# Mutating a nanobody against a staphylococcal pentapeptide repeat protein

The target was a pentapeptide repeat-containing protein from Staphylococcus, possibly a single domain of it: MTSKADLSLSVFTNEHYKSIKYTNSTFRNAMYDDLEINKSYFKNCDFSEGIFKNVHTVSNTKLINCDFSSSIFVNINFFKTLMSKVNYSVTTFDDSQFNALTIEQTSFKDCSLRNVTFNDVVLKKVVFEKCGIRFM

The starting binder was a 113-residue nanobody (VHH): DVQLQASGGGSVQAGGSLRLSCVASQNVSSFRNVGWYRQVPGSQRERVALIFQEYAVYAGSVEGRFTISRDNAKNSIYLQMNNLKPEDSAVYYCRAISSSLYWGQGTQVTVSS

The two are predicted to dock like this:
């Protein structure tokens, strides 16, 4: 478990991460390309202003009290991932999927969602406000 | 050390157009991403448009009206702003990321109704 790390502006490419844990850490303006994340835990992390391309979270990954505000997501698949107290404000999603997961206490404010699907998703105390939705 | 010099702001009537330019002191193709941000007094700086790899991404409020581009031969990043509205009035900043984050100086855009 890593705590209070500063990974701002980092580049993560072509990796399969399993059972990684970060708390109270920052990844502001980081770039992620071609990643698989499995059984991993992120709590109180700042992922804002990030660029996520071809990233897949798989079963038992948890995002708790994480800030993804102003981030860009292209071809992302969140599969069986717990999202609790997540901030997706001012985000852009393109060709992305939320599959078989629970989202709670989470906001999608001022988002742009293009070709995004929500399949078998449970929503609890989730806010969608001022979101643009497009399908191609 | 990277320097970004933004220009092209000014005053226009609603419905008008402006083109912002940002000249970099190094090859713009070496940046992981380049973008334009804007700020009104009392608010946080917000992303307007950004280029990374083959993608261009726009804020919903400007999509269809603004176009971001880059010209590697001139080490320049552009923002073409068409059909301007009073709510587009702000100070506009260019930004680039490589191993570090760099901001240009602001250029004022003022749109009158």
């Amino acid at each position: 478990m890593t705590s209070k790390a500063d990974l701002s502006l980092s580049v993560f490419t072509n990796e399969h991460y399993k059972s990684i844990k970060y708390t109270n850490s920052t990844f502001r303006n980081a770039m992620y390309d071609d990643l698989e994340i499995n059984k991993s835990y992120f709590k109180n992390c700042d992922f804002s202003e990030g660029i996520f391309k071809n990233v897949h979270t798989v079963s038992n990954t948890k995002l708790i009290n994480c800030d993804f505000s102003s981030s860009i997501f292209v071809n992302i698949n969140f599969f069986k991932t717990l999202m609790s107290k997540v901030n997706y404000s001012v985000t852009t999603f393109d060709d992305s999927q939320f599959n078989a997961l629970t989202i709670e206490q989470t906001s999608f404010k001022d988002c742009s969602l293009r070709n995004v699907t929500f399949n078998d998703v449970v929503l609890k105390k989730v806010v969608f406000e001022k979101c643009g939705i497009r399908f191609m | 050390d990277v320097q970004l010099q933004a220009s092209g702001g000014g005053s226009v009537q609603a419905g008008g157009s402006l083109r912002l330019s940002c000249v970099a002191s190094q090859n713009v193709s070496s940046f992981r991403n380049v973008g334009w941000y804007r700020q009104v007094p009392g608010s946080q700086r917000e992303r307007v448009a950004l280029i990374f790899q083959e993608y261009a991404v726009y804020a919903g409020s400007v999509e269809g009206r603004f176009t971001i581009s880059r010209d590697n031969a001139k080490n320049s990043i552009y923002l073409q702003m068409n059909n301007l509205k009073p709510e587009d009035s702000a100070v506009y900043y260019c930004r680039a990321i490589s191993s570090s984050l760099y901001w240009g100086q602001g250029t004022q855009v003022t749109v009158s109704s």

The site lay mostly on the target's strands, where nonpolar Val11, Met31, Ile51, Ile72 and Val74 mixed with polar Asp33, Glu49, Lys53, Ser71, Thr92 and Arg134. Target loops added Leu9, Asn29 and Ser70. The nanobody met this surface with its three complementarity-determining regions (CDRs) and a few framework residues. Numbering runs sequentially along each chain and follows no antibody scheme.

All structures and binding outcomes here were computed, not measured. Each round mutated the best design so far, called the reference, and was compared with it.

## Round 1: p.Leu101Lys

Leu101, in the binder's CDR3, packed against target Leu9. Replacing it with lysine was predicted to be harmless, and the starting design remained the reference.

Lys101 gave up that packing and hydrogen-bonded to target Asn29, while binder Arg95 lost its own bond to Asn29. Binder Leu50 also gained contact with target Ile72. The gains and losses may have roughly cancelled.

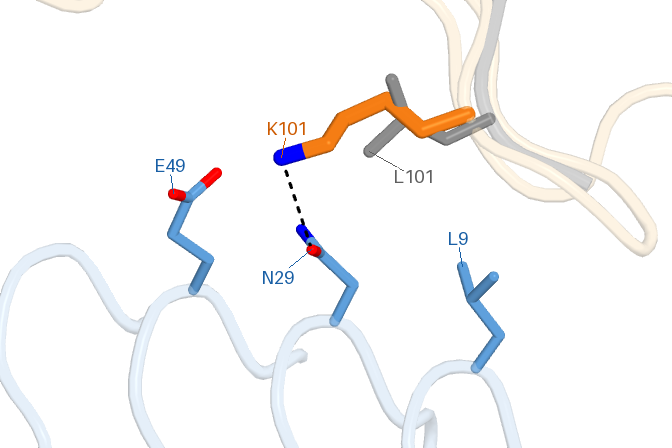
p.Leu101Lys near target Leu9, Asn29 and Glu49, with the old side chain gray, the new one orange and target residues blue. The close-ups each come from a single predicted structure, whose polar contacts are dashed; a bond that most other predictions lack is treated as absent in the text.

## Round 2: p.Arg32Ser + p.Ser100Ile + p.Leu101Val

In CDR1, binder Arg32 hydrogen-bonded to the backbone of target Leu9 and lay against target Val11. In CDR3, Ser100 only grazed Leu9, while Leu101 packed on it. The triple mutant was expected to be a much weaker binder.

No reliable pose emerged. Shortening two contacting side chains could have loosened the hold around target Leu9, but the three effects could not be separated.

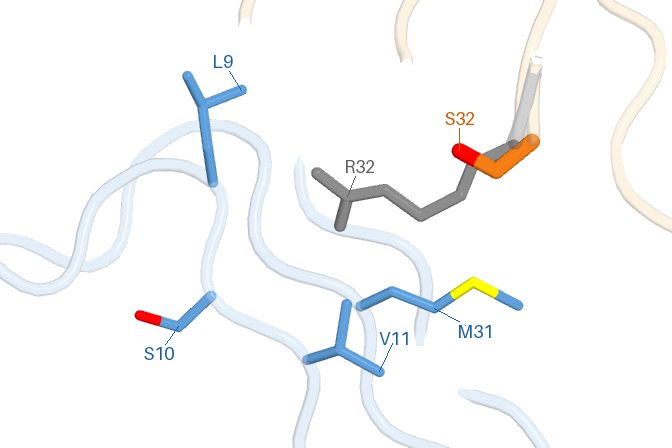
p.Arg32Ser, overlaid on the reference pose, with target Leu9, Ser10, Val11 and Met31.

## Round 3: p.Arg32Pro

Binder Arg32, with its contacts to target Leu9 and Val11, was now changed alone. Predicted affinity was far lower with proline.

The complex could not be modelled with confidence. Proline restricts the backbone and has no amide hydrogen, so it may have distorted CDR1 as well as removing arginine's reach.

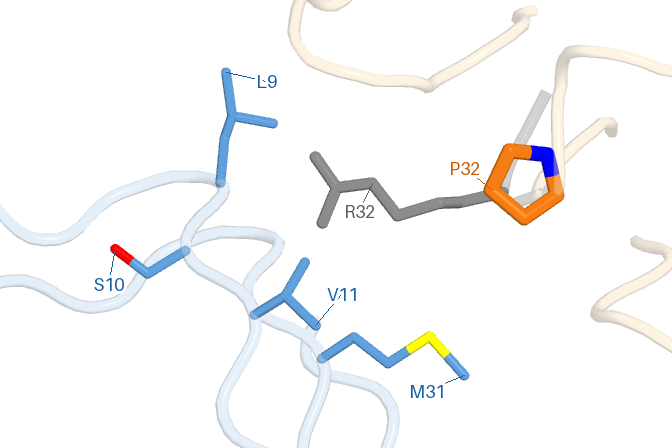
p.Arg32Pro, overlaid on the reference pose, beside target Leu9, Ser10, Val11 and Met31.

## Round 4: p.Gln53Asn

Gln53, in the binder's CDR2, hydrogen-bonded to target Asp33 and Lys53 and packed against target Met31 and Lys53. The mutation was predicted to be very harmful.

Asn53 only brushed those three residues. Asparagine keeps the amide but is one methylene shorter, which suggests that the hydrogen bonds depended on glutamine's length.

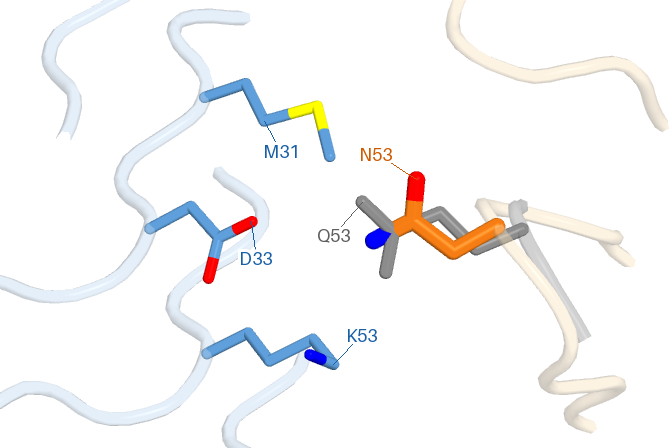
p.Gln53Asn with target Met31, Asp33 and Lys53.

## Round 5: p.Glu54Tyr

Binder Glu54, also in CDR2, made only marginal contact with target Lys53. With tyrosine here, the nanobody was expected to bind far more weakly.

There was no dependable pose to inspect. Glutamate's negative charge may have complemented the lysine even without close contact, or the aromatic ring may have been hard to accommodate.

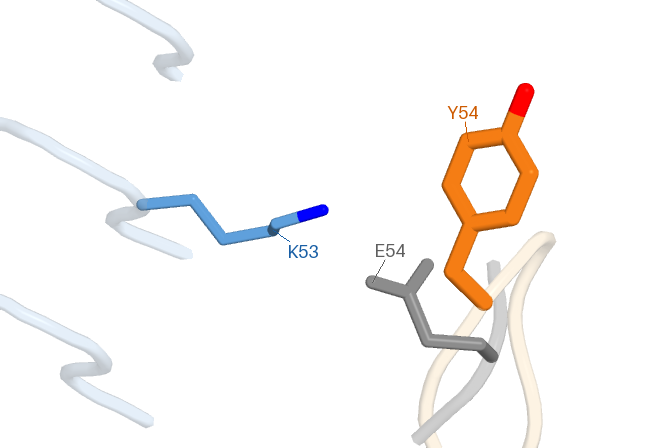
p.Glu54Tyr beside target Lys53.

## Round 6: p.Ile97Gln

Ile97, in the binder's CDR3, rested against target Leu9 and Asn29. Glutamine gave higher predicted affinity, and this variant became the reference.

Gln97 kept the packing on Leu9 and added a hydrogen bond to the backbone of Asn29. Elsewhere, binder Phe52 gained contact with target Lys53 and binder Leu101 with target Asn29, while binder Gln53 lost its packing on target Met31. Glutamine probably suited this spot because its methylenes could lie against the leucine while its amide satisfied a backbone group, which isoleucine's side chain cannot do.

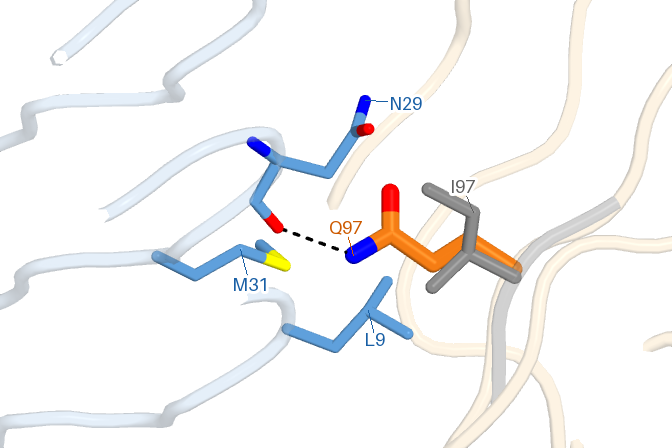
p.Ile97Gln among target Leu9, Asn29 and Met31.

## Round 7: p.Arg32Gln

In the new reference, binder Arg32 bonded to the backbone of target Leu9 and packed on target Val11 and Met31. Predicted affinity was essentially unchanged with glutamine, and the mutation was not kept.

Gln32 retained only the Met31 contact, while binder Val57 gained packing on target Thr92. Arginine's charge and hydrogen bond therefore seemed dispensable, pointing to backbone restriction or short reach as the trouble with proline.

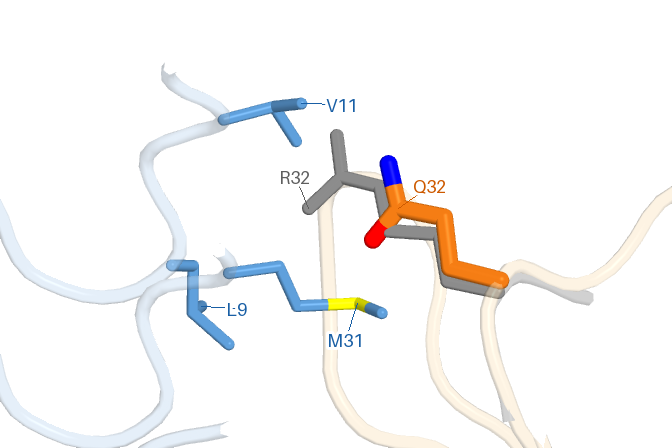
p.Arg32Gln with target Leu9, Val11 and Met31.

## Round 8: p.Gln53Pro + p.Tyr55Lys + p.Ser99Arg

Binder Gln53 hydrogen-bonded to target Asp33 and Lys53, and its CDR2 neighbor Tyr55 packed on target Lys53 and Val74. Ser99, in CDR3, scarcely reached target Leu9. Together, the mutations were predicted to be severely harmful.

The model gave no trustworthy pose. Proline could not supply glutamine's hydrogen bonds, and the new lysine could have repelled target Lys53. Both explanations were plausible, but no mutation was tested alone.

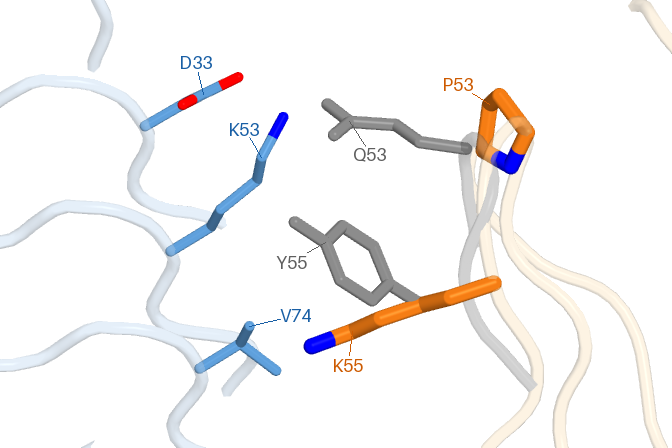
p.Tyr55Lys and p.Gln53Pro, overlaid on the reference pose, with target Asp33, Lys53 and Val74.

## Round 9: p.Leu101Tyr

Binder Leu101 now packed against both target Leu9 and Asn29. The tyrosine variant was expected to be a far weaker binder.

Tyr101 nevertheless kept both contacts and added a hydrogen bond to Asn29. The contacts did not explain the result, a reminder that an extra bond need not improve a design.

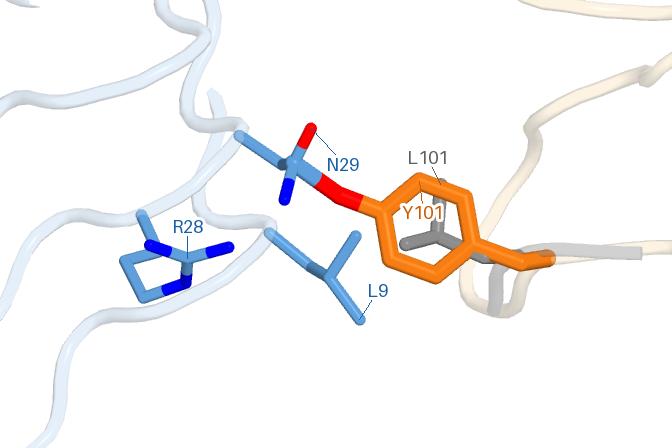
p.Leu101Tyr near target Leu9, Arg28 and Asn29.

## Round 10: p.Leu101Ser

The same binder leucine, lying against target Leu9 and Asn29, was changed to serine. Predicted affinity fell sharply.

The binder's placement became uncertain. Serine is polar, but so was the tolerated lysine, so the likelier problem was a side chain too short to reach these target residues.

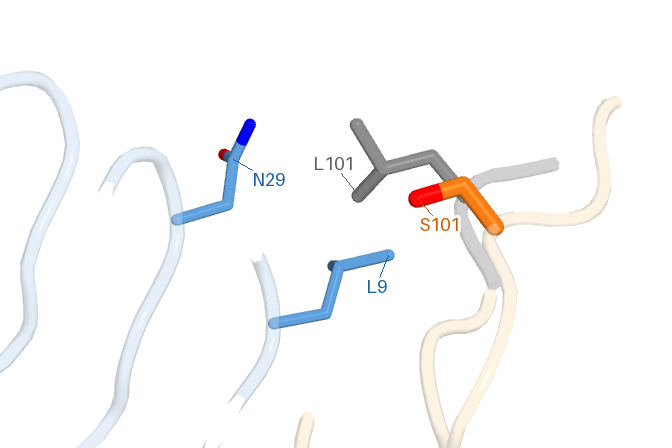
p.Leu101Ser with target Leu9 and Asn29.

## Round 11: p.Tyr58Phe

Binder Tyr58, in CDR2, lightly touched target Thr92. Removing its hydroxyl was predicted to be harmless, and the reference stayed as it was.

Phe58 made no consistent target contact, and binder Phe52 lost its packing on target Lys53. The hydroxyl apparently contributed little at this edge of the interface.

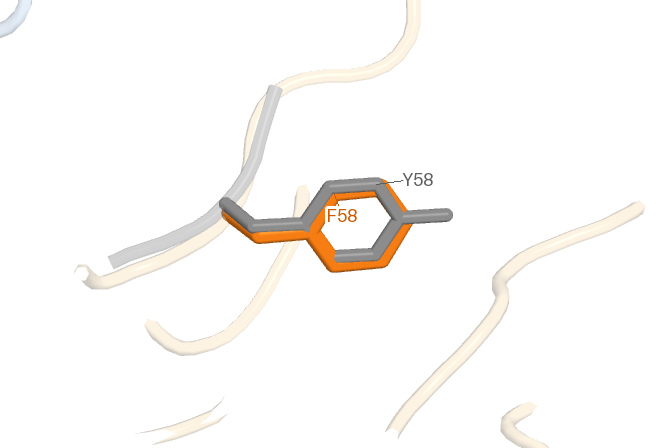
p.Tyr58Phe, with no target residue close enough to be drawn.

## Round 12: p.Leu101Gly

Glycine removed the side chain with which binder Leu101 packed on target Leu9 and Asn29. This was predicted to be highly harmful.

No convincing pose was found. As with serine, lost reach was a likely cause, and glycine may also have made CDR3 more flexible.

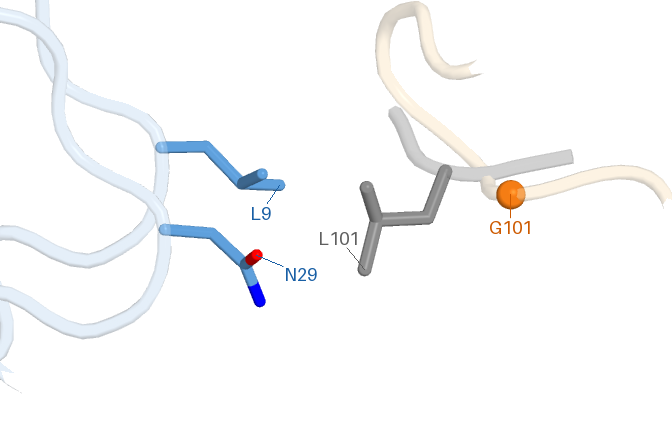
p.Leu101Gly beside target Leu9 and Asn29.

## Round 13: p.Arg32Leu + p.Leu50Ile + p.Ser99Lys

Binder Arg32 contacted target Leu9, Val11 and Met31. Binder Leu50, in CDR2, packed on target Ile72, and binder Ser99 grazed target Leu9. This combination was expected to be a stronger binder and became the reference, with Gln97 retained.

Leu32 packed on target Met31, Ile50 only skimmed target Ile51 and Ile72, and Lys99 remained marginal at target Leu9. Binder Val57 gained packing on target Thr92, while binder Phe52 lost it on target Lys53. Leucine against methionine is a good nonpolar match, but glutamine had made that contact without a predicted benefit. The gain could not be assigned to any one mutation.

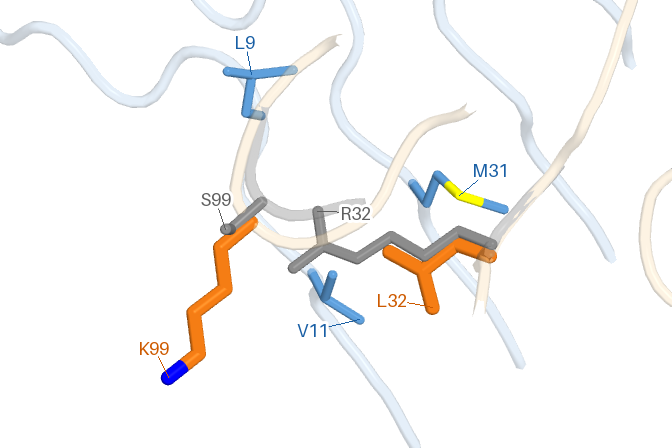
p.Arg32Leu and p.Ser99Lys with target Leu9, Val11 and Met31.

## Round 14: p.Leu101Asp

In this reference, binder Leu101 packed on target Leu9 alone. Aspartate made predicted affinity much lower.

Asp101 still touched Leu9, but contacts shifted elsewhere. Binder Gln53 lost its hydrogen bond and packing with target Lys53, and binder Phe52 exchanged target Ile72 for Met31. Binder Leu32 and Ile50 gained packing on target Val11 and Ile72, respectively. A short, charged side chain beside a leucine may have been unfavorable enough to unsettle the CDR2 contacts.

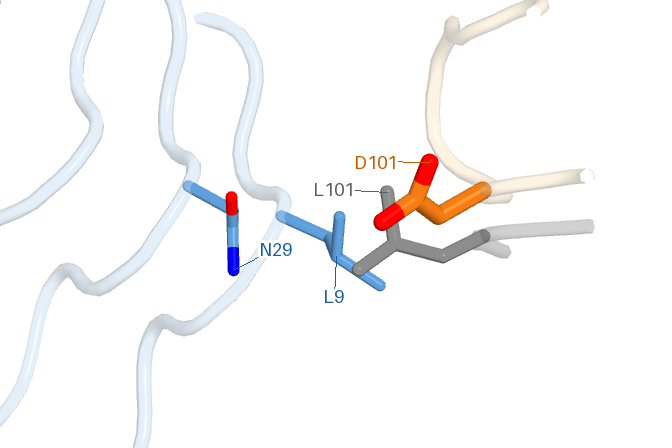
p.Leu101Asp near target Leu9 and Asn29.

## Round 15: p.Asn33Met

Asn33, in the binder's CDR1, sat against target Ile51. The methionine variant was expected to be a much weaker binder.

Met33 still packed on Ile51, but the surrounding contacts shifted just as in round 14, including binder Gln53's loss of target Lys53. Although methionine looks a natural partner for isoleucine, its greater length may have displaced CDR2. Since two different mutations produced this shift, a specific clash remained uncertain.

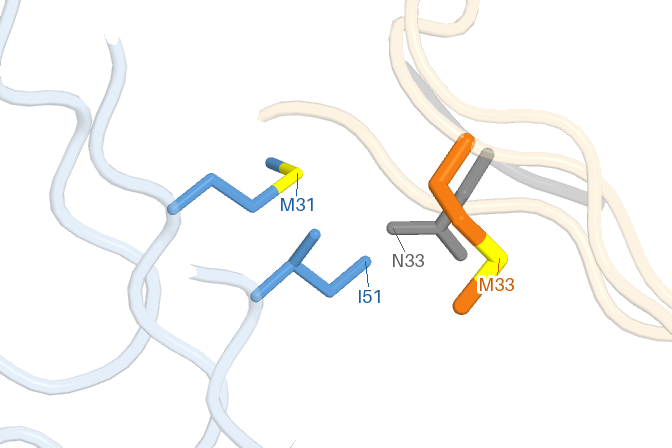
p.Asn33Met with target Met31 and Ile51.

## Round 16: p.Phe52Tyr + p.Gln53Arg + p.Arg95Gln

Binder Phe52 packed on target Ile51, Ile72 and Val74, and binder Gln53 bonded to target Asp33 and Lys53. Arg95, in CDR3, by now hardly touched target Asn29. Predicted affinity was far lower for the triple mutant.

Its pose could not be established. Tyrosine may have pushed a hydroxyl into a nonpolar patch, and arginine may have repelled target Lys53, though neither effect was isolated.

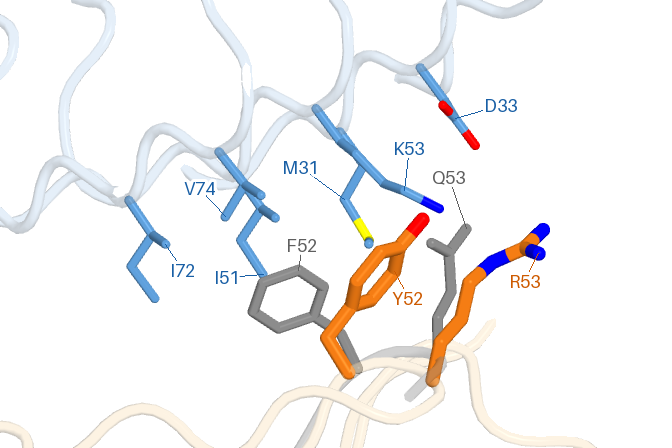
p.Phe52Tyr and p.Gln53Arg, overlaid on the reference pose, with target Met31, Asp33, Ile51, Lys53, Ile72 and Val74.

## The final design and what the target favors

The best design came from round 13 and carried p.Arg32Leu + p.Leu50Ile + p.Ile97Gln + p.Ser99Lys: DVQLQASGGGSVQAGGSLRLSCVASQNVSSFLNVGWYRQVPGSQRERVAIIFQEYAVYAGSVEGRFTISRDNAKNSIYLQMNNLKPEDSAVYYCRAQSKSLYWGQGTQVTVSS

Its interface was modelled with confidence, and it was expected to be a much stronger binder than the starting nanobody.

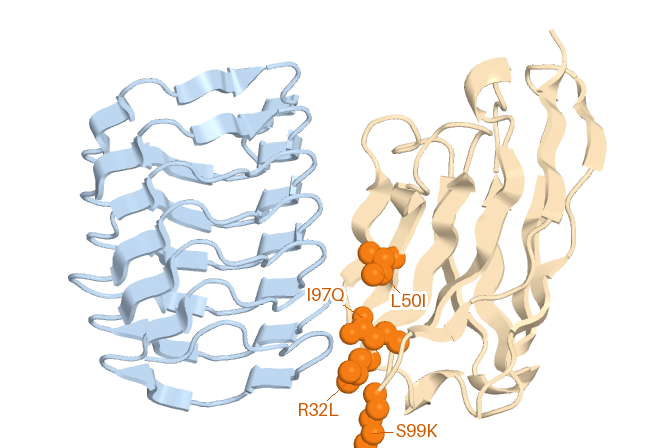
The whole final complex, with the target pale blue, the binder pale orange and side chains that differ from the start as orange spheres.

The predictions favored a CDR2 that paired nonpolar packing with well-placed polar groups. Binder Phe52 covered target Ile51, Ile72 and Val74, Tyr55 lay on target Lys53 and Val74, and Val57 met target Ile72 and Thr92. Framework Arg47 packed on target Ile72 and bonded to the backbone of target Ser70. None of these four was mutated alone, so their importance was inferred mainly from contacts. Direct evidence supported binder Gln53, long enough to bond to target Asp33 and Lys53, and binder Glu54, which formed a salt bridge with that lysine in the final model.

In CDR3, the predictions favored glutamine at 97, packing on target Leu9 while bonding to the backbone of target Asn29. Position 101 seemed to need a fairly long side chain with an aliphatic stretch, such as leucine or lysine. In CDR1, position 32 accepted arginine, glutamine or, in combination, leucine against target Met31, and position 33 preferred compact asparagine to methionine against target Ile51.

The predictions argued against proline at binder position 32, a shorter amide at 53, tyrosine at 54, and glycine, serine, aspartate or tyrosine at 101. Above all, they favored keeping the CDR2 contacts around target Asp33 and Lys53 intact.